# Design review: a minibinder for protein E6 of Dyoomikronpapillomavirus 1

Target sequence: MDFPTSIEGLCSELGIVAWHLQLNCIFCTCHLDIGDLCAFMHNGLKLKWIKSFPYAACHRCTLLQARVLAWRHQTRAAYAVTVEEDCGQPLGNIQIRCVVCTAILRPEDKLRHREHHRRFILAAGYWRGRCGHCWNTAL

Starting binder sequence: PEDFFEKLAKLLDKLLTFREMIEDLDEDPDDDDPAARARRRRRRERARKKFEELDEELEEYLERRIEIA

Backbone model:
């Protein structure tokens, strides 16, 4: 038996719509409101199942945790060619999230890193970069 | 008047910016001009000190929050 890892999959399994879904944040234990659920789905984040019970992450904790992972768990910074070598795939085939907002980088975001010679970072085993919105965060 | 989340996020954004700056300064090719090399070294040292200050502040901030909670 598979546990769904997406809110869409869980809703389908339970036969309900997303705003009827009652999930708690794994970090702060608060209930996710509809805005939290929408952000979680938009960013393609995956549910965590603990003892057959599903948890998500509220938007606030998601944004904070993304930064904490970079702070505490960055081990490398590397240009696109090295990222491709490390993953054994072209950059376009590698799923990369924004280090600030967790959004999955679009092809133009990845190209921007290449064009501007800006490194990706390896944090907690996953390569991260900057989406267009977060390109110049905290300057 | 900033809440805990916003303050922590701002500190982390600054820290990550200084780390990236240090990485840029560390990787840049050798410069033929000795004065330019010296300016780069001083910029790197300043960025490193700022990074360390933020790292310590974040550690203290998180420890204080845990003790209060």
């Amino acid at each position: 038996m598979d546990f769904p890892t997406s809110i869409e999959g869980l809703c389908s399994e339970l036969g309900i719509v997303a705003w009827h879904l009652q999930l708690n944040c794994i970090f702060c234990t608060c209930h996710l409101d509809i805005g939290d659920l929408c952000a979680f789905m938009h960013n393609g984040l995956k549910l965590k199942w603990i003892k057959s019970f599903p948890y998500a992450a509220c938007h606030r904790c998601t944004l904070l945790q993304a930064r904490v992972l970079a702070w505490r768990h960055q081990t490398r910074a590397a240009y696109a060619v090295t990222v491709e070598e490390d993953c054994g795939q072209p950059l376009g085939n590698i799923q990369i999230r924004c280090v600030v907002c967790t959004a999955i980088l679009r092809p133009e975001d990845k190209l921007r890193h290449r064009e501007h010679h800006r490194r990706f970072i390896l944090a907690a085993g996953y390569w991260r970069g900057r989406c267009g919105h977060c390109w110049n965060t905290a300057l | 008047p900033e809440d805990f989340f916003e303050k922590l996020a701002k500190l982390l954004d600054k820290l990550l910016t200084f780390r990236e700056m240090i990485e840029d300064l560390d990787e840049d090719p050798d410069d033929d001009d000795p004065a330019a090399r010296a300016r780069r070294r001083r910029r790197r040292e300043r960025a490193r000190k700022k990074f360390e200050e933020l790292d310590e502040e974040l550690e203290e901030y998180l420890e204080r929050r845990i003790e209060i909670a």

All structures and binding effects were computed predictions, not measurements.

## Trial 1

Changing the binder from E to D at position 20, E to L at position 23 and E to A at position 59 was predicted to be highly unfavorable for binding. E20 and E59 had formed salt bridges with target R118 and R72, respectively, while E23 had hydrogen-bonded to target Q74. The variant could not be placed reliably, perhaps because shortening one acid and removing two others cost too much polar pairing. The starting design remained the parent sequence.

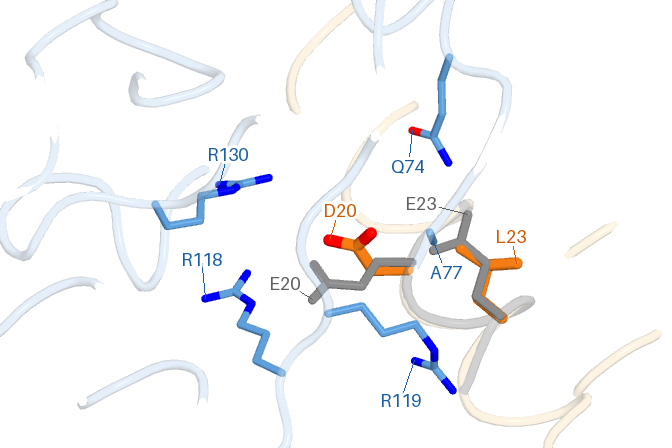
E to L at position 23 and E to D at position 20 are overlaid on the parent pose, with old side chains gray, new ones orange and target residues, including Q74, R118 and R119, blue. These views use one predicted model apiece and draw its polar contacts as dashes; the discussion ignores those that don't recur across predictions.

## Trial 2

Per the model, F to Y at position 5, E to Q at position 23 and D to A at position 24 probably lowered affinity sharply. Binder F5 had rested against target R60 and L64, E23 had hydrogen-bonded to target Q74, and D24 had paired with target R119. No dependable pose emerged, and the variant was dropped. Glutamine can still form hydrogen bonds, but losing negative charge near R119 may have mattered.

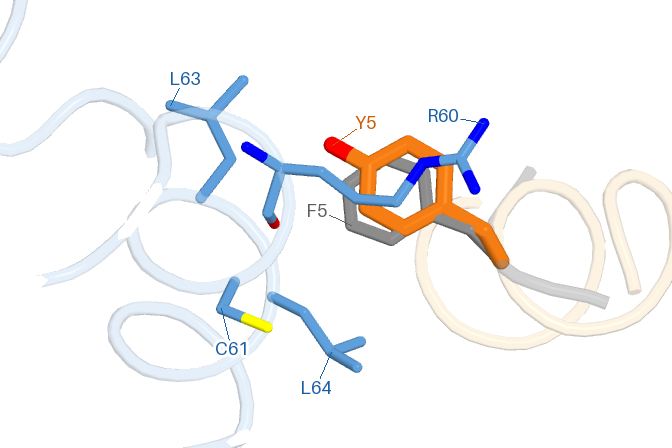
F to Y at position 5 is overlaid on the parent pose beside target R60, L63 and L64.

## Trial 3

F to D at position 5 with R to T at position 19 seemed to diminish predicted affinity greatly. Binder R19 had hydrogen-bonded to target Q74 and the backbone of target A70 and W71, a network that threonine was probably too short to span. Aspartate also put a charge where binder F5 had covered target L64. The binding mode became uncertain, and neither replacement was kept.

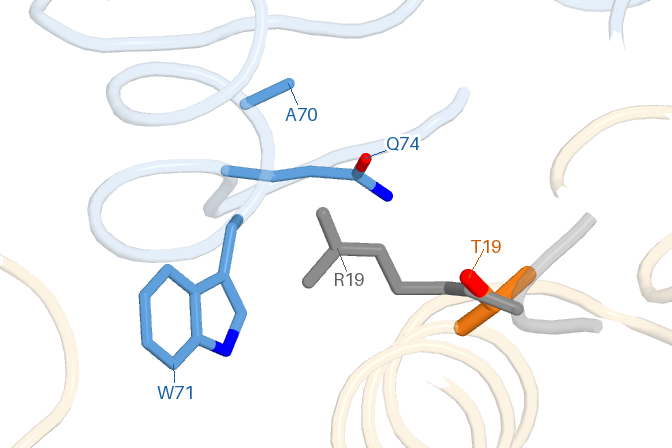
R to T at position 19 is superimposed on the parent pose near target A70, W71 and Q74.

## Trial 4

A to Y at position 9, E to R at position 23 and E to M at position 27 were computed to be very unfavorable for binding. Binder A9 had touched target R67, while E23 and E27 had both engaged target R119, the latter through a salt bridge. Reversing one charge and removing another could have made that region repel the arginine. Without a credible pose, the tyrosine's effect was unknown, and the parent sequence stood.

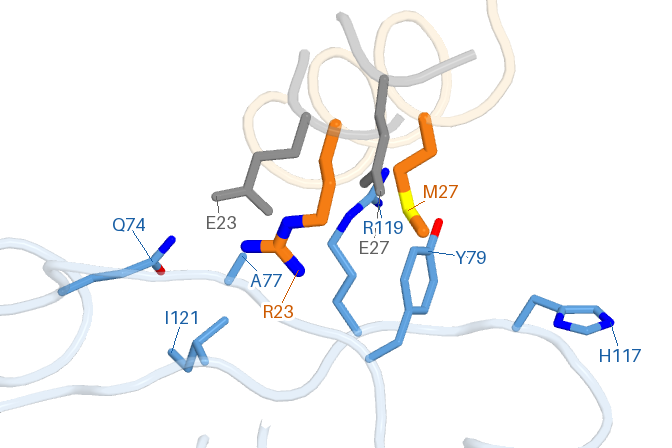
E to R at position 23 and E to M at position 27 are laid onto the parent pose near target Q74, Y79 and R119.

## Trial 5

According to the model, L to F at position 16 with L to I at position 58 probably reduced affinity by a wide margin. L16, on the binder's first helix, had sat against target A70, and L58, on the second, against target W71. Both replacements preserved hydrophobicity, so the loss of a well-defined complex suggested a problem of shape, from either the larger ring or the branch nearer the backbone. Both were discarded.

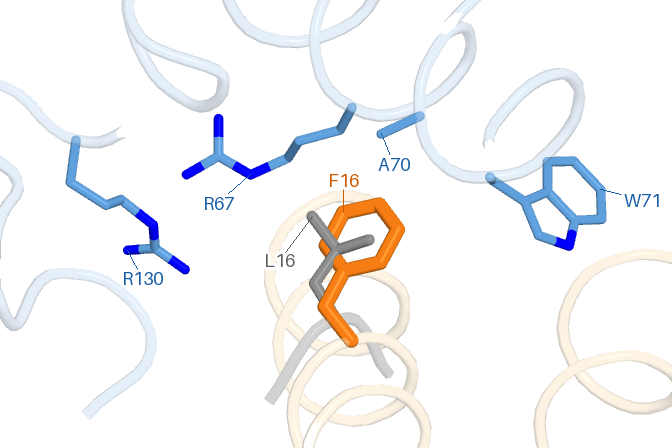
L to F at position 16 is shown with target R67, A70 and W71.

## Trial 6

F to M at position 5, L to F at position 16 and E to D at position 27 appeared to weaken modelled affinity severely. From the binder's loop, E27 had reached target Y79 and R119, and aspartate offered the same charge with less reach. The other replacements reshaped side chains that had met target R60, L64 and A70. The variant had no reliable placement and was set aside; phenylalanine at 16 was again a suspect, though not isolated.

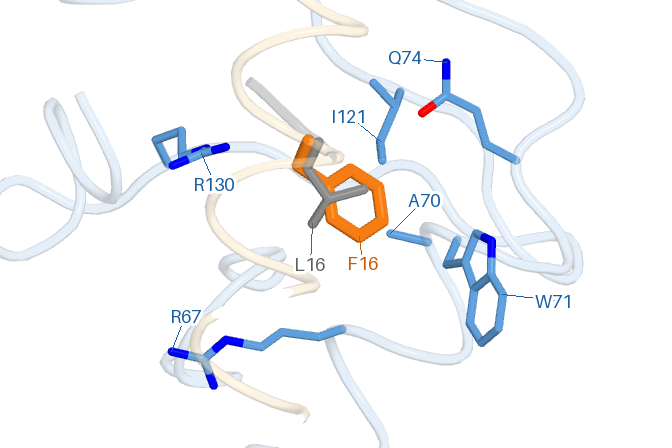
L to F at position 16 is overlaid on the parent pose among target R67, A70, W71 and Q74.

## Trial 7

D to R at position 24 with E to L at position 27 was predicted to be strongly unfavorable for binding. Both binder acids had formed salt bridges with target R119. Neither new side chain could do so, and arginine brought a like charge to the site. The failure to find a convincing pose was consistent with R119 needing acidic partners. The parent sequence was retained.

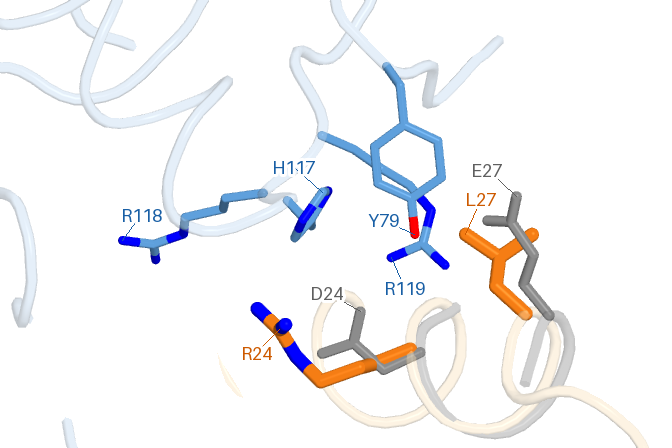
E to L at position 27 and D to R at position 24 are superimposed on the parent pose beside target Y79, R118 and R119.

## Trial 8

Per the model, F to Y at position 5 with K to A at position 14 probably lowered affinity substantially. Binder F5 had lain against target R60 and L64, whereas K14 had made no lasting target contact. A hydroxyl may have been costly to bury, or the lysine may have mattered indirectly, but the contacts did not explain why such modest changes left the pose unresolved. Neither was carried forward.

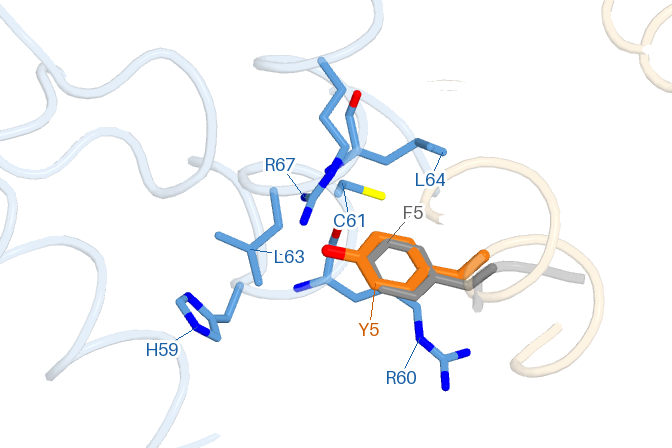
F to Y at position 5 is laid onto the parent pose near target R60, L64 and R67.

## Trial 9

L to D at position 16 with R to W at position 19 seemed to cut expected affinity drastically. Binder L16 had covered target A70, a nonpolar side chain that offers nothing to a carboxylate. Tryptophan was also unlikely to reproduce the hydrogen bonds from binder R19 to Q74 and the nearby backbone of the target. The model settled on no clear arrangement, and the pair was rejected.

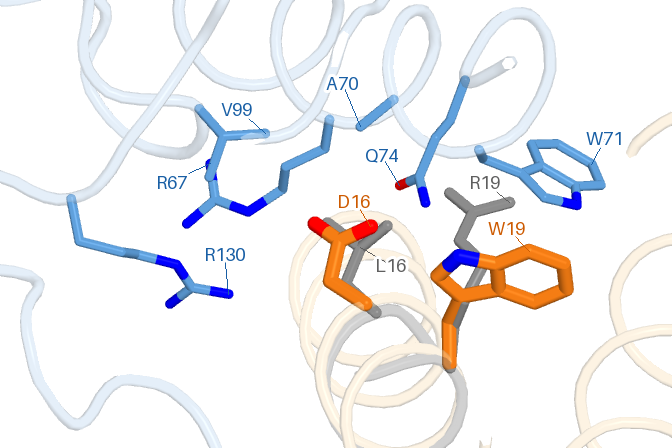
R to W at position 19 and L to D at position 16 are overlaid on the parent pose by target A70, W71 and Q74.

## Trial 10

A to G at position 9, L to Q at position 12 and D to E at position 55 were calculated to be highly unfavorable for binding. Binder A9 and L12 had leaned on target R67, with L12 also touching target W71 and D55 hydrogen-bonding to it. Glycine may have loosened the helix, glutamine weakened the nonpolar packing, or glutamate displaced the hydrogen bond. No trustworthy pose distinguished these possibilities, and the parent sequence stayed.

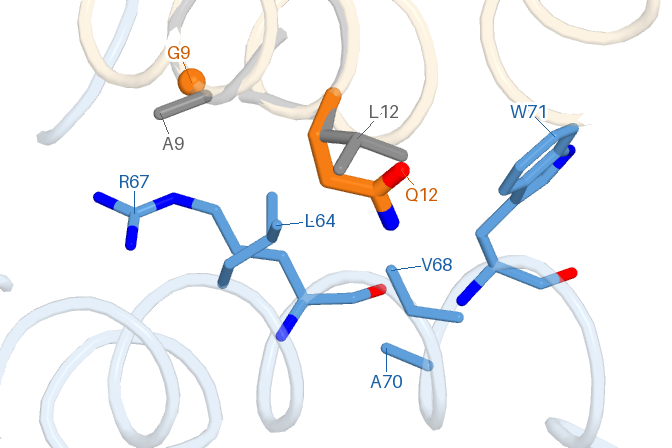
L to Q at position 12 and A to G at position 9 are superimposed on the parent pose near target L64, R67 and W71.

## Trial 11

In the model, L to V at position 16 with E to D at position 20 probably caused a large drop in affinity. Each replacement kept the chemical class but shortened the side chain. Binder L16 had reached target A70 and E20 had reached target R118, so the absence of a secure pose suggested that length mattered at one or both sites. Valine and aspartate also favor helices less. Neither was adopted.

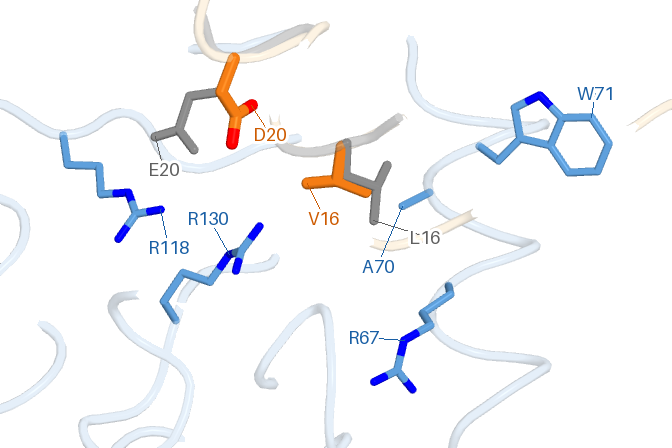
L to V at position 16 and E to D at position 20 are laid onto the parent pose with target A70, R118 and R130.

## Trial 12

A to R at position 9, D to F at position 24 and L to M at position 62 seemed to diminish computed affinity greatly. Binder A9 had adjoined target R67, where another arginine risked repulsion, and phenylalanine could not replace the salt bridge from D24 to target R119. Methionine was a milder change to a side chain that had touched target W71. The complex was too uncertain to separate these effects, and the set was dropped.

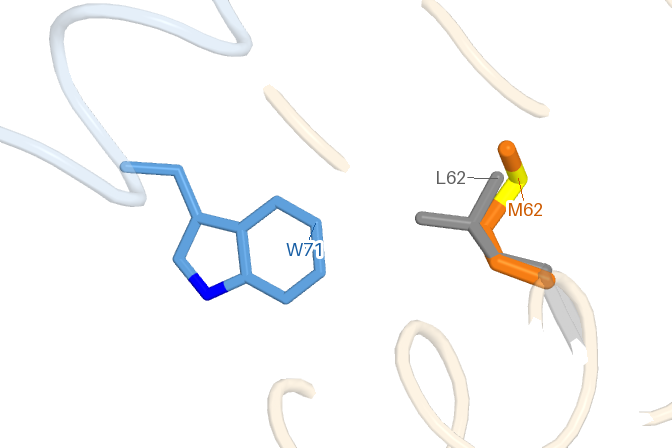
L to M at position 62 is overlaid on the parent pose next to target W71.

## Trial 13

D to Q at position 3, L to M at position 15 and R to Y at position 19 were predicted to be very unfavorable for binding. Binder D3 had paired with target R60, and L15 had rested on target W71. As in trials 3 and 9, a variant lacking R19 could not be positioned with confidence. This pointed to its hydrogen bonds to the target backbone, although other replacements were always present. The parent sequence was unchanged.

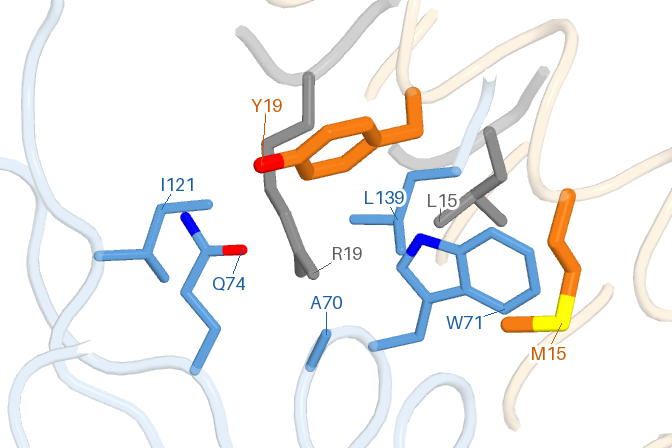
R to Y at position 19 and L to M at position 15 are shown with target A70, W71 and Q74.

## Trial 14

Per the model, A to F at position 9, D to R at position 30 and E to A at position 59 probably boosted affinity for the target. Where binder A9 had touched only target R67, F9 spread across R60, L63, L64 and R67. Leucines and the aliphatic stems of arginines make a suitable bed for an aromatic ring, so this packing plausibly drove the gain, though it was not tested alone.

Binder position 30, in the loop, had no persistent target contact before or after. A59 gave up the salt bridge to target R72 and only grazed W71. Binder E2 took over from D3 in pairing with target R60, while F5 lost its packing against target L64 and D13 its packing against target R67. This variant became the parent sequence.

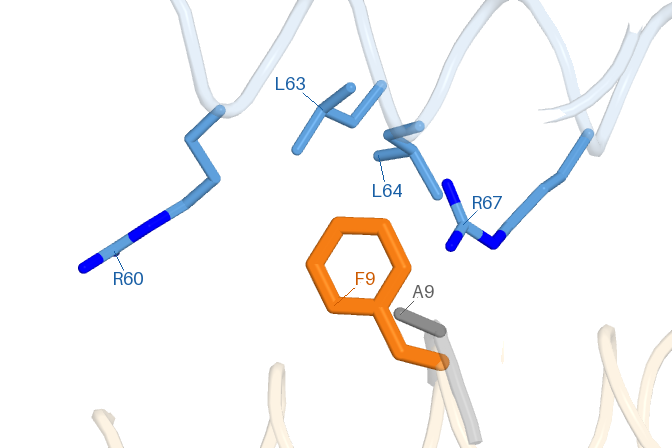
A to F at position 9 is shown among target R60, L63, L64 and R67.

## Trial 15

L to F at position 16, E to P at position 27 and L to I at position 62 appeared to reduce predicted affinity steeply. In the new parent sequence, L16 had contacted target R67 and A70, E27 had bonded to target Y79 and R119, and L62 had met target W71. Proline removed the carboxylate and may have distorted the loop, while phenylalanine may again have fitted poorly. The variant lacked a reliable pose and was not kept.

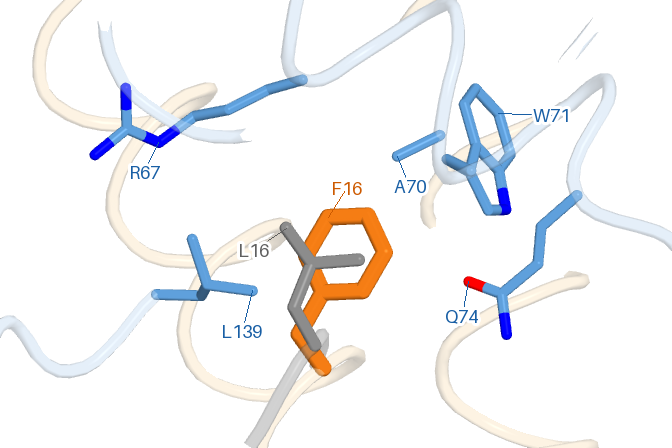
L to F at position 16 is drawn beside target R67, A70, W71 and L139.

## Trial 16

L to R at position 8, D to N at position 13 and L to G at position 16 were modelled as strongly unfavorable for binding. Binder L8 had covered target L64, D13 had formed a salt bridge with target R67, and L16 had lain across target R67 and A70. Each replacement removed the hydrophobicity or charge suited to its site, which probably explains why no clear complex emerged. All were discarded.

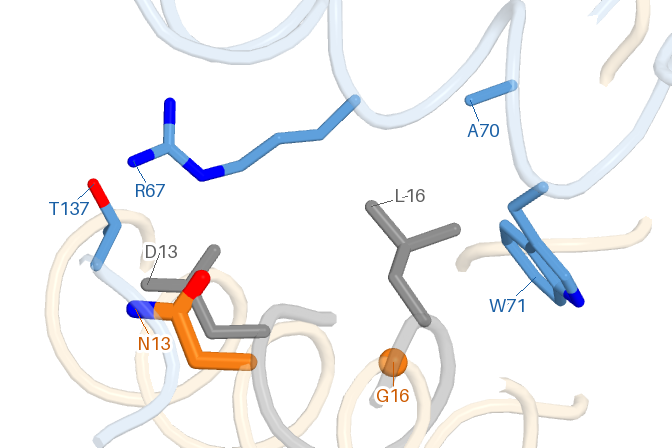
L to G at position 16 and D to N at position 13 are superimposed on the parent pose near target R67, A70 and T137.

## Trial 17

According to the model, L to A at position 58 with L to M at position 62 probably raised affinity for the target. Binder A58 still touched target W71, and M62 reached target V68 as well as W71. Binder D55 gained packing against W71 and R65 against target L64, while E23 lost a contact with target A77.

A smaller residue beside a flexible one may have let the second helix settle more closely. Methionine at 62 had also appeared in trial 12, suggesting that the earlier loss came from its companions or context. Both replacements entered the parent sequence.

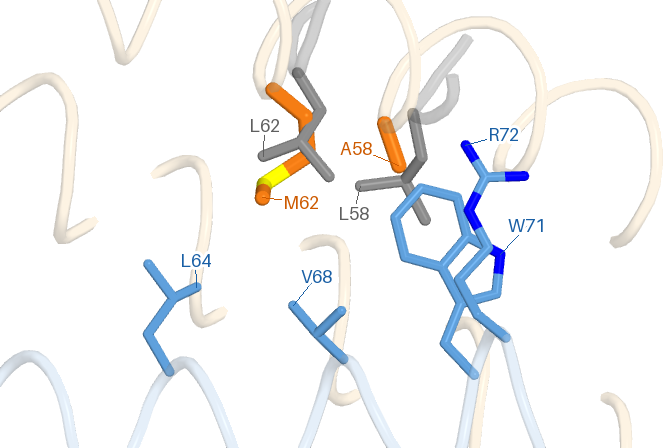
L to M at position 62 and L to A at position 58 are shown with target L64, V68, W71 and R72.

## Trial 18

E to D at position 20, E to L at position 23 and R to H at position 65 seemed to diminish predicted affinity severely. Binder D20 paired with target R130 instead of R118. L23 kept the backbone hydrogen bond to target R119 but traded the bond to Q74 for packing against A77, and H65 did not maintain the contact with target L64.

Binder D13 shifted from target T137 to L139, while F5 gained contact with target L64 and L16 with target R67. The new packing apparently could not repay what was lost, and the parent sequence stood.

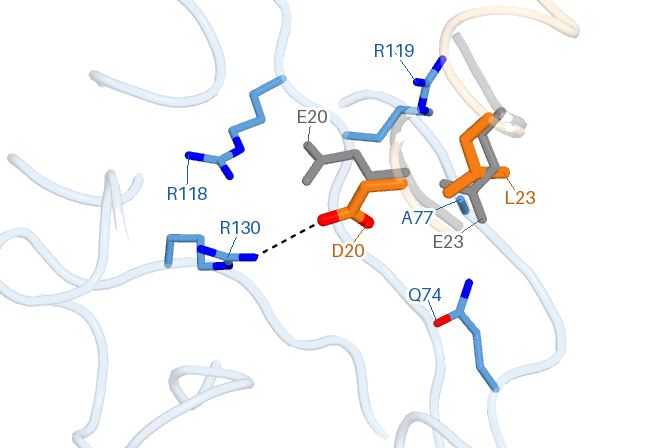
E to L at position 23 and E to D at position 20 are shown with target Q74, A77, R118, R119 and R130.

## Trial 19

F to M at position 5 with E to D at position 20 was predicted to be highly unfavorable for binding. Binder F5 had rested on target R60, and E20 had formed a salt bridge with target R118. The variant gave no dependable pose and was rejected. Every trial with aspartate at 20 had fared poorly, suggesting that glutamate's reach mattered, although losing the ring at 5 may have contributed.

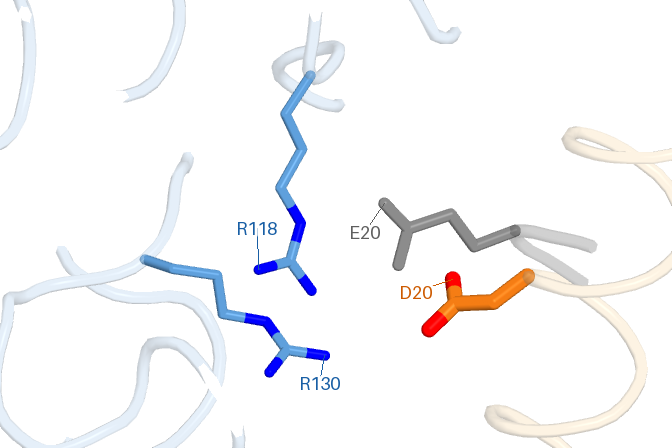
E to D at position 20 is shown near target R118 and R130.

## The final design

The best design came from trial 17 and was predicted to bind far better than the start, with a confidently modelled interface. It carried A to F at position 9, D to R at position 30, L to A at position 58, E to A at position 59 and L to M at position 62.

Final binder sequence: PEDFFEKLFKLLDKLLTFREMIEDLDEDPRDDDPAARARRRRRRERARKKFEELDEEAAEYMERRIEIA

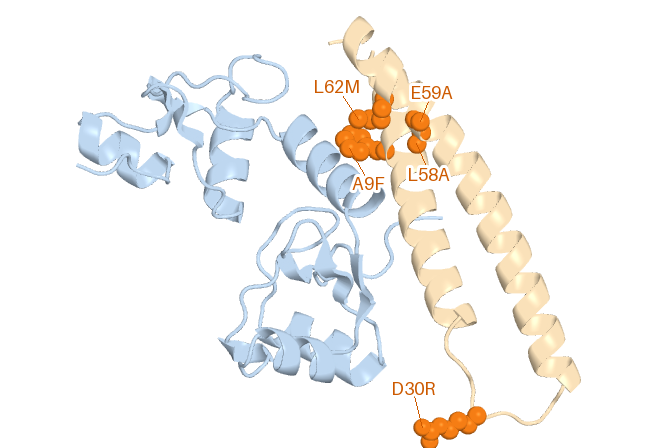
The whole final complex is shown with the target pale blue, the binder pale orange and the side chains that differ from the start as orange spheres.

## What the target wants from a binder

The predictions favored a nonpolar face along the target helix from R60 to W71. On the binder's first helix, this meant phenylalanines at 5 and 9 and leucines at 8, 12, 15 and 16. On the second, it meant a small residue at 58 with methionine at 62, supported by D55 hydrogen-bonding to target W71 and R65 lying against target L64. The salt bridge from position 59 was dispensable in the combination that was kept.

They also favored polar side chains of the appropriate length: arginine at 19 for target Q74 and the backbone of A70 and W71, and glutamate at 23 for Q74. The target's arginines were best met by acids, with binder D13 facing R67, E20 facing R118, and D24 and E27 facing R119.

The predictions disfavored variants that shortened, neutralized or reversed those acids, replaced binder F5, L16 or R19, or put charge into the nonpolar face. Because every trial combined replacements, these preferences were inferred from recurring patterns. Both predicted gains came with broader hydrophobic packing that left the polar network from binder positions 19 to 27 in place.